Substitutions in a minibinder against RuvC

The target is the bacterial crossover junction endodeoxyribonuclease RuvC: MIILGIDPGTATTGFAVLEKEGKRVTILEYGVITTRAGVDFSDRLVQIGTDLSEIIDTYRPTICGMERLFFLRNVTNGIDVAQAKGVMIYILATRGIPLIEYTPLQVKAGIAGNGFAKKPQVQKALKMLLGLTEIPKPDDAADALAIAYLTSLKIK

The starting design is a 67-residue minibinder: QSVDDATAREVRSGGVIQFVIELPSGRLVYQIAFIPTDASPEEIERHRREALREWQRQQRRRRRRRQ

Predicted structure:
Amino acid sequence: MIILGIDPGTATTGFAVLEKEGKRVTILEYGVITTRAGVDFSDRLVQIGTDLSEIIDTYRPTICGMERLFFLRNVTNGIDVAQAKGVMIYILATRGIPLIEYTPLQVKAGIAGNGFAKKPQVQKALKMLLGLTEIPKPDDAADALAIAYLTSLKIK
Amino acid sequence: QSVDDATAREVRSGGVIQFVIELPSGRLVYQIAFIPTDASPEEIERHRREALREWQRQQRRRRRRRQ
Repeated sequence: MIILGIDPGTATTGFAVLEKEGKRVTILEYGVITTRAGVDFSDRLVQIGTDLSEIIDTYRPTICGMERLFFLRNVTNGIDVAQAKGVMIYILATRGIPLIEYTPLQVKAGIAGNGFAKKPQVQKALKMLLGLTEIPKPDDAADALAIAYLTSLKIK
Repeated sequence: QSVDDATAREVRSGGVIQFVIELPSGRLVYQIAFIPTDASPEEIERHRREALREWQRQQRRRRRRRQ
């Protein structure tokens, strides 16, 4: 079973692809989709959608996890991310891929066992859960790994 | 052939080297293997080439399965 995790953004979108076989979870691919800030916004959305479609067509995930957006201070950047997320949701829906969304508190609780865990604690727990020798970097890609891993725990 | 045009580069942080595969689109794929920063230039280059080749082999295999 193949799980996709997404940490939405415009300049960078984190992604992770995990394979689950019984209780064993392995990383097939993880990283970031990038766009340039000087490029027209619609072209940035096309790039995000094209890269995501290629990942999905390569790995054929059966389920996707994604971080739910919270906008406390920067509404303008939040609107751009929401639009990018809309493209991603459209792509998932047209391919029949179920989506689970998580709050940051849910990710922290699910990975570190503590909804108030700090980012280093979450990253250390993720390293142990995935059997890695180093904490995964960059943060956006690590966040996508955490989301994908949490999603893998919710399926049989 | 975006798989054939991908490149690999090193990223140095915290006493270790991680390899990153960059696609023409700008997508970055991070490798889970890490090498100490005091590894020889020859070892670094060998691991960089192996990371790229292994990733490309897996991509080609998966794309053939889907066709």

The binder lays its third strand alongside a target strand, pairing the backbone of its L28 with target V32 and of its Y30 with the target's own Y30. On one side, the binder's helix meets a polar surface made of target E29, E54, T58, Y59 and R60. On the other, binder V16, I32 and F34 rest against a target loop carrying L132 and E134. All the structures and effects described here are computed predictions, judged at the interface, and none has been measured.

The first mutant combines Y30D and Q59S, and it ranks far worse than the starting design. It cannot be placed on the target with confidence, so only the old contacts can guide us. Binder Y30 lies in the paired strand with its ring against target Y30, G31 and P138, while Q59, in the helix, hydrogen bonds to target E29 and Y59. Aspartate is short, charged and poorly suited to strands, which makes it a plausible culprit, but the two substitutions are not separated.

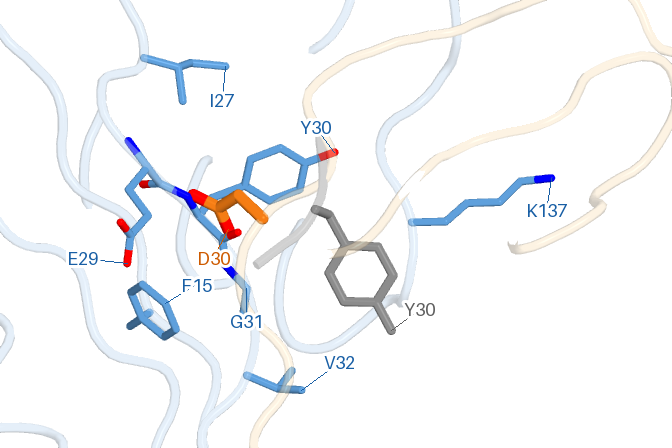
Binder Y30D, laid onto the earlier pose near target Y30, G31 and V32, with the old side chain gray, the new one orange and target residues blue. Dashes in these pictures mark polar contacts in a single prediction; the description keeps to bonds found in a majority of the models.

S25G, in the loop leading into the binder's paired strand, gives a large predicted loss. The serine hydrogen bonds to target D51, whereas glycine only grazes T34, Q47 and D51. Losing that bond and loosening the loop may both matter in this design. A new hydrogen bond from binder Q58 to the backbone of target L28 does not compensate.

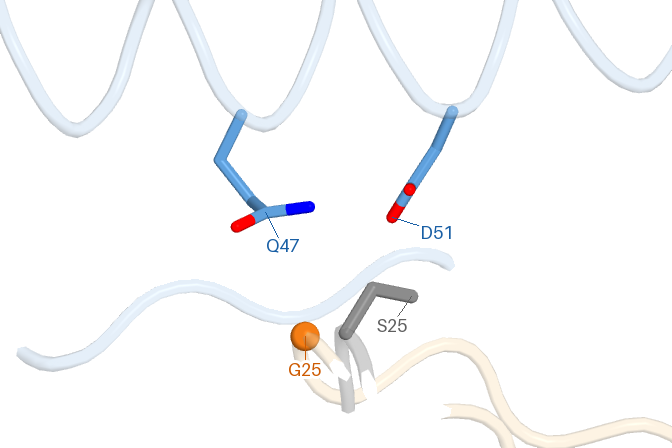
Binder S25G beside target Q47 and D51.

With S13Y and Y30F together, the modelled interaction gets weaker. Position 13, in the binder's first strand, goes from no lasting contact to resting a ring on target K137. Phenylalanine at 30 keeps the backbone pairing and the tyrosine's packing, and also reaches target V32 and A141. In the helix, Q58 again bonds to target L28, and R66 engages D57 and T58. These contacts do not explain the loss, and either substitution could be responsible.

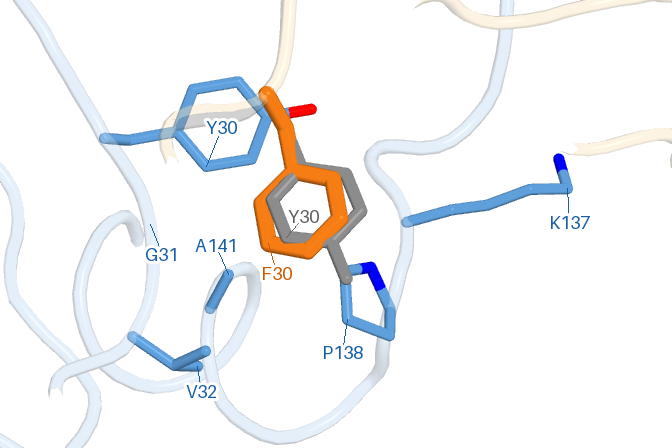
Binder Y30F among target Y30, G31, V32, K137, P138 and A141.

I32V is predicted to be neutral. This loop residue, just past the paired strand, packs against target Y30 and L132, and valine keeps both while also touching I27. The patch seems content with a slightly smaller branched hydrophobic group. The starting design remains the best so far.

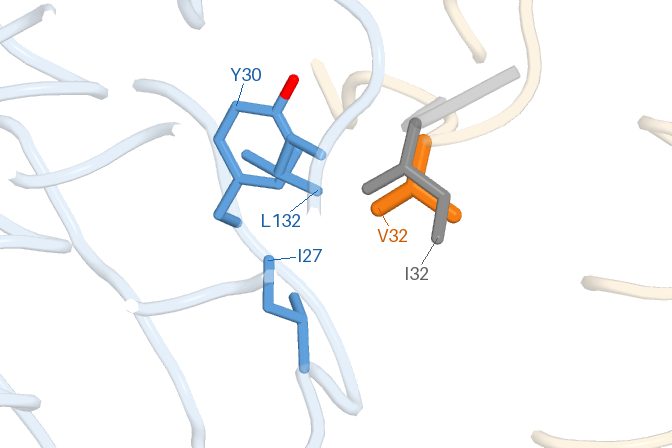
Binder I32V against target I27, Y30 and L132.

R62K, in the binder's helix, is expected to make a weaker binder. Arginine lies against target T58 and Y59 without forming a salt bridge, and lysine touches the same residues. As the charge is also unchanged, shape may be the issue: a flat guanidinium group could cover this surface better than a slender lysine.

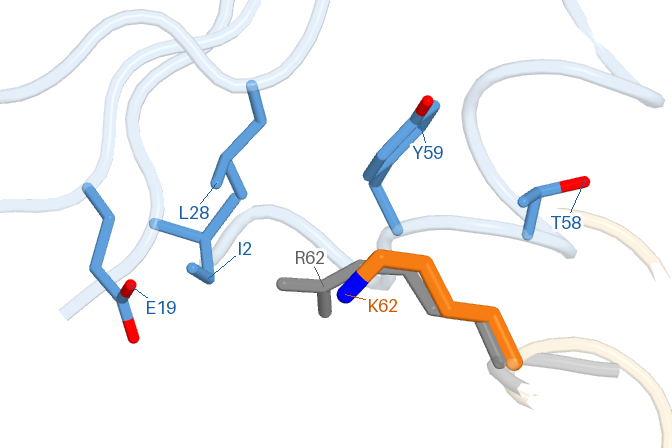
Binder R62K near target T58 and Y59.

Pairing Y30R with R66G is predicted to be strongly deleterious, and no reliable pose emerges. The first substitution replaces the ring on the paired strand with a flexible, charged chain. The second removes an arginine that packs against the like-charged target R60, but puts helix-destabilizing glycine in its place. The damage cannot be apportioned between them.

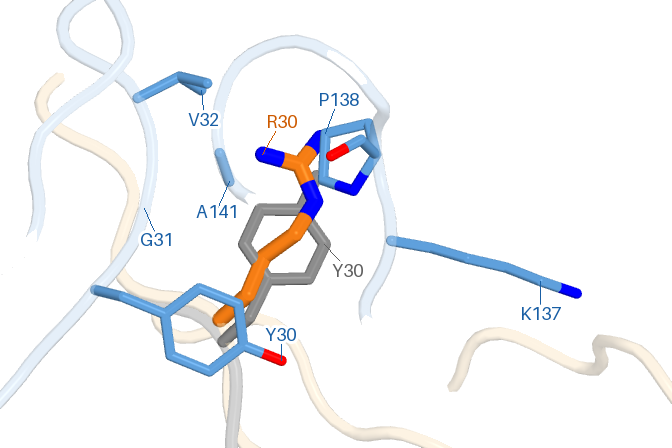
Binder Y30R, laid onto the earlier pose near target Y30, G31 and P138.

The R62F mutant ranks better and becomes the best design so far. Phenylalanine keeps the arginine's packing on target T58 and Y59 and extends it to target L28. Taken with the lysine result, this suggests that the site favors a broad, flat side chain and has no need of positive charge. Binder Q58 also hydrogen bonds to target Y59 and the L28 backbone, although the latter bond has already appeared in mutants that ranked worse.

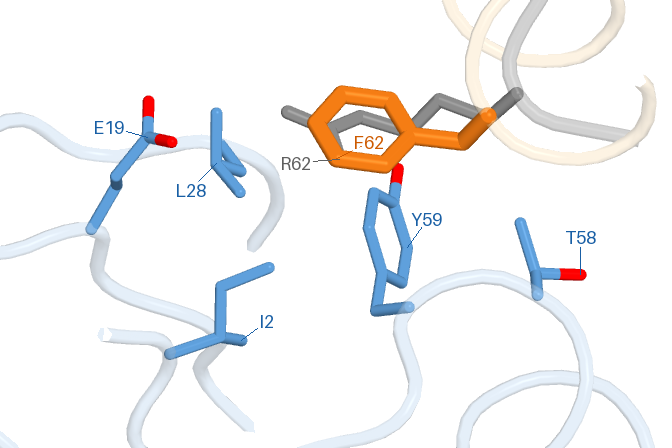
Binder R62F with target L28, T58 and Y59.

On this new background, Q59V leaves the ranking essentially unchanged. Valine gives up the glutamine's hydrogen bonds to target E29 and Y59 and makes only glancing contact there. Meanwhile binder R27 gains a salt bridge to target E54, and Q58 and F62 pack against target L28 and I2, respectively. Either the glutamine's bonds are worth little or its neighbors make up for them. Q59 stays.

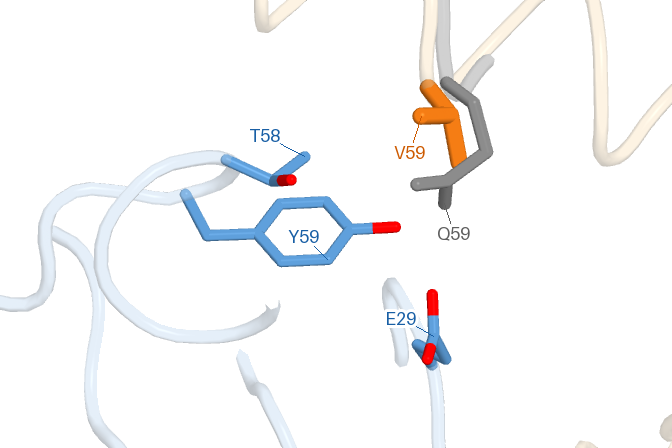
Binder Q59V facing target E29, T58 and Y59.

F34H brings neither a predicted gain nor a loss. Histidine rests on target E134 as the phenylalanine does, though nearby binder I32 slips off target Y30. A smaller, more polar ring apparently serves equally well in this binder loop, and the substitution is not kept.

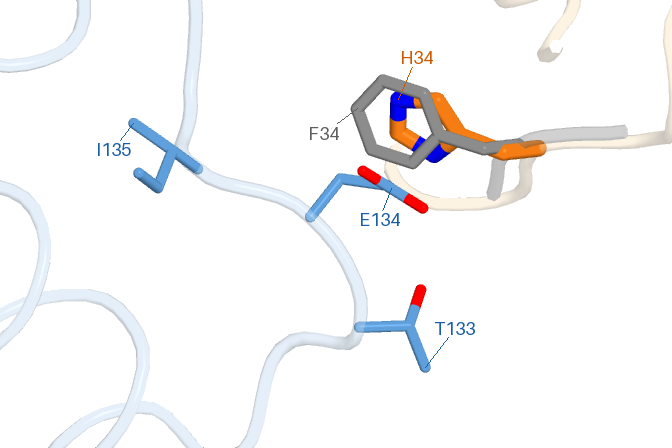
Binder F34H beside target T133, E134 and I135.

The next mutant changes the binder's helix with E54R and R66N, and it is expected to be a stronger binder. Position 54 has no persistent target contact as either residue. In the best design so far, R66 hydrogen bonds to the backbone of target D57 and packs on D57, T58 and R60. Asparagine instead bonds to the backbone of T58 and Y59, while the packing on R60 and the main-chain bond to it remain. Binder R63 also gains packing and a hydrogen bond at target T58.

A short, neutral amide suits the exposed backbone at the end of a target helix and avoids placing a positive charge beside R60. That is an attractive explanation, but E54R could contribute through overall charge or the binder's own stability. Both substitutions join R62F in the best design so far.

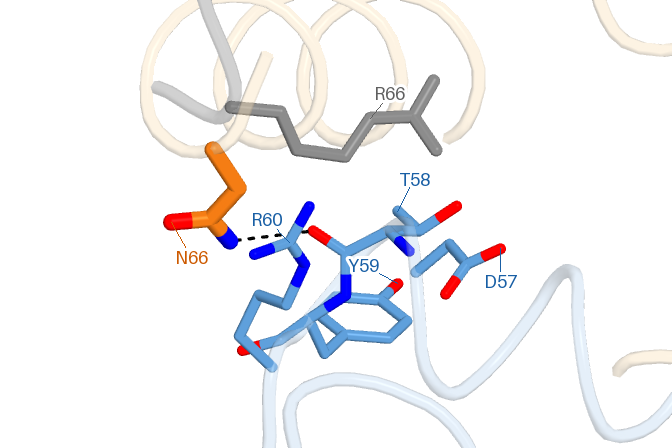
Binder R66N with target D57, T58, Y59 and R60.

Introducing lysines with F34K and Q59K gives a predicted loss. K59 trades the glutamine's hydrogen bonds for salt bridges to target E29 and E54, and packs on T58 and Y59. K34 still lies against target E134 but forms no salt bridge with it. Binder R27 picks up target D51, while binder L28 loses T34. The cost might come from removing the ring at 34 or from crowding positive charge near R27 and R63; either way, added salt bridges do not guarantee a better rank.

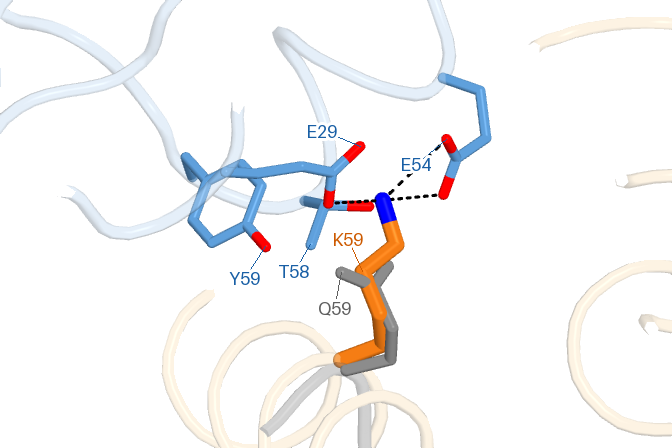
Binder Q59K among target E29, E54, T58 and Y59.

Y30R on its own ranks worse than the best design so far. The backbone pairing survives, as does packing on target Y30, but the arginine leaves G31 and P138 for K137, packing against it and bonding to its backbone. Binder I32 also shifts from target Y30 and L132 to I27. With the substitution isolated, it seems likely that the tyrosine ring fits the surface over G31 and P138 in a way a flexible, charged chain cannot.

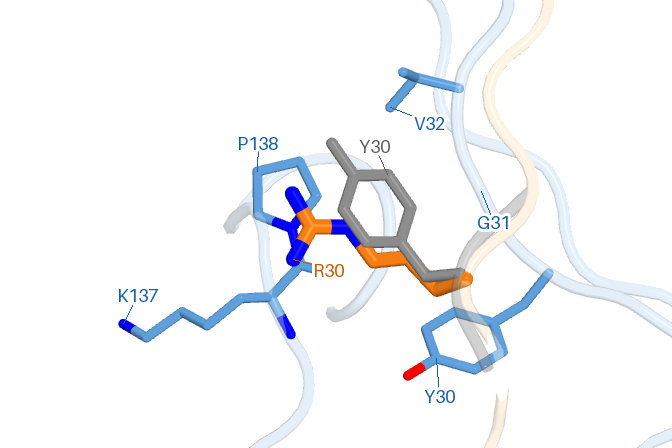
Binder Y30R near target Y30, G31, K137 and P138.

F34H, tried now with R54 and N66 present, is again predicted to be neutral. The ring stays on target E134, binder I32 moves from target Y30 toward I27, and binder L28 loses T34. These small rearrangements appear tolerable, and F34 remains.

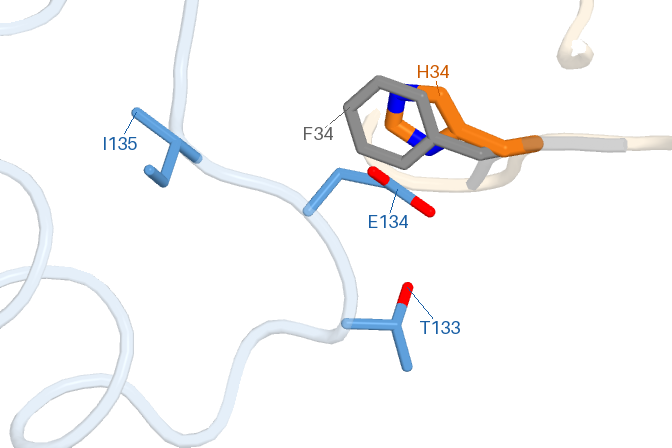
Binder F34H at the target loop containing T133, E134 and I135.

The modelled interaction is about as strong with L28Q as without it. Glutamine preserves the backbone pairing and packing with target V32 but no longer reaches T34. Binder Y30 exchanges its contact with target G31 for K137, and N66 loses its bond to the Y59 backbone. Position 28 probably contributes mainly through its main chain, which would explain why a polar side chain can stand in. The leucine is retained.

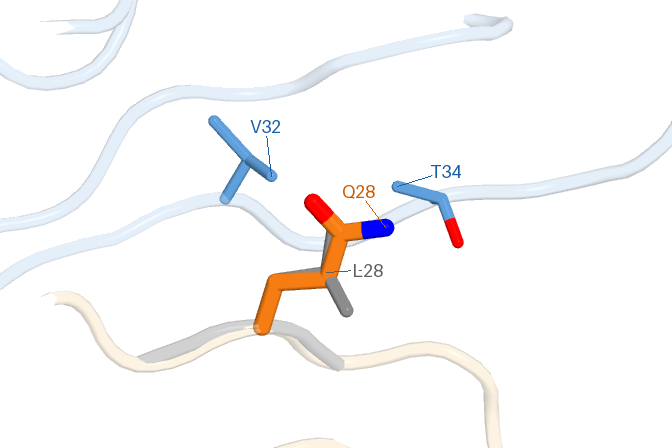
Binder L28Q over target V32 and T34.

Combining S25G with F34H makes no appreciable difference to the ranking. Glycine again forfeits the hydrogen bond to target D51, and histidine stays on E134, with much the same shifts at binder L28 and I32 as before. N66 also lets go of the target Y59 backbone. This is a surprise, given the large predicted loss from S25G in the starting design. Perhaps the revised helix makes the loop less critical, or H34 compensates; the contacts do not say. Neither substitution is carried forward.

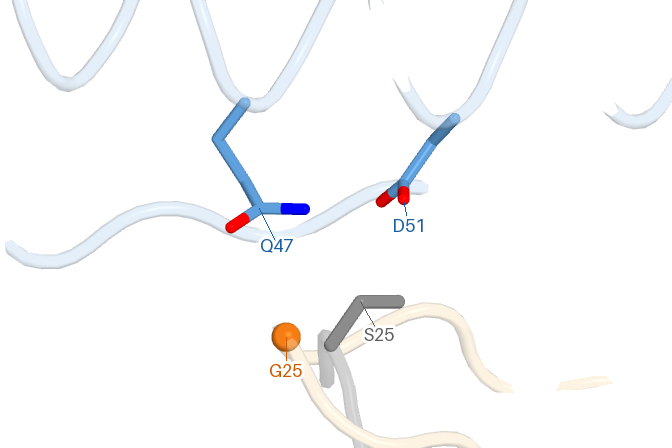
Binder S25G next to target Q47 and D51.

S13E together with Q59V is predicted to be neutral. The glutamate only brushes target K137, without a salt bridge, and valine again drops the hydrogen bonds to target E29 and Y59. Binder R27 gains packing on D51, while binder L28 and N66 lose their contacts with T34 and the Y59 backbone, respectively. The result agrees with Q59V alone and suggests that a charge at 13 adds little.

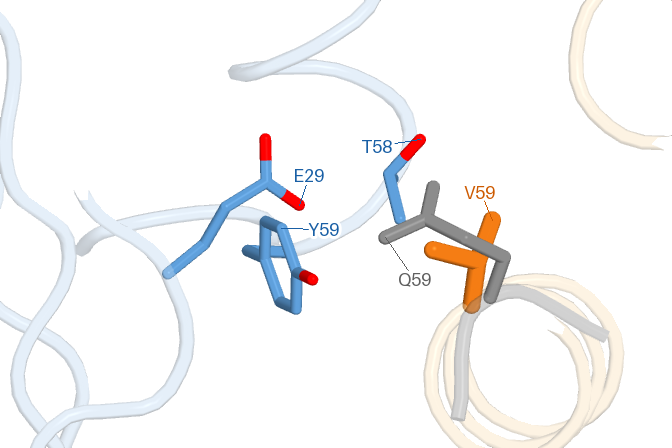
Binder Q59V near target E29, T58 and Y59.

The best design overall carries E54R, R62F and R66N, ranks better than the start and has a confidently predicted interface: QSVDDATAREVRSGGVIQFVIELPSGRLVYQIAFIPTDASPEEIERHRREALRRWQRQQRRFRRRNQ

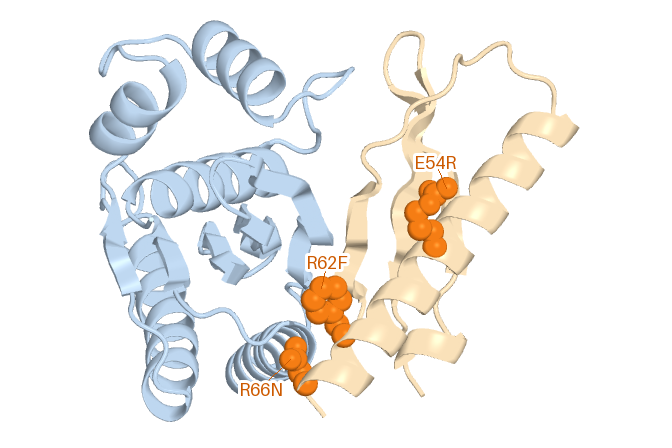
The final complex, with the target pale blue, the binder pale orange and the side chains that differ from the start as orange spheres.

The predictions favor a binder that pairs its strand with target Y30 and V32 and keeps tyrosine at its own position 30, covering target G31 and P138. Every mutant that changes this tyrosine ranks worse, though only arginine is tested alone. Beside it, binder R27 packs on target F15 and I55 and forms salt bridges to E29 and E54, a role no substitution probes. In the helix, the clearest preference is for an aromatic ring at 62, over target I2, L28, T58 and Y59. A neutral amide at 66 near target R60 is also favored, at least in company with R54.

Serine at 25 is the safer choice for target D51, although its value depends on context. There is more latitude elsewhere: the models accept leucine or glutamine at binder position 28, isoleucine or valine at 32, phenylalanine or histidine at 34, and glutamine or valine at 59. They argue against a charged residue at 30, lysine at 62, and lysines at 34 and 59 together, however inviting the nearby acidic residues look.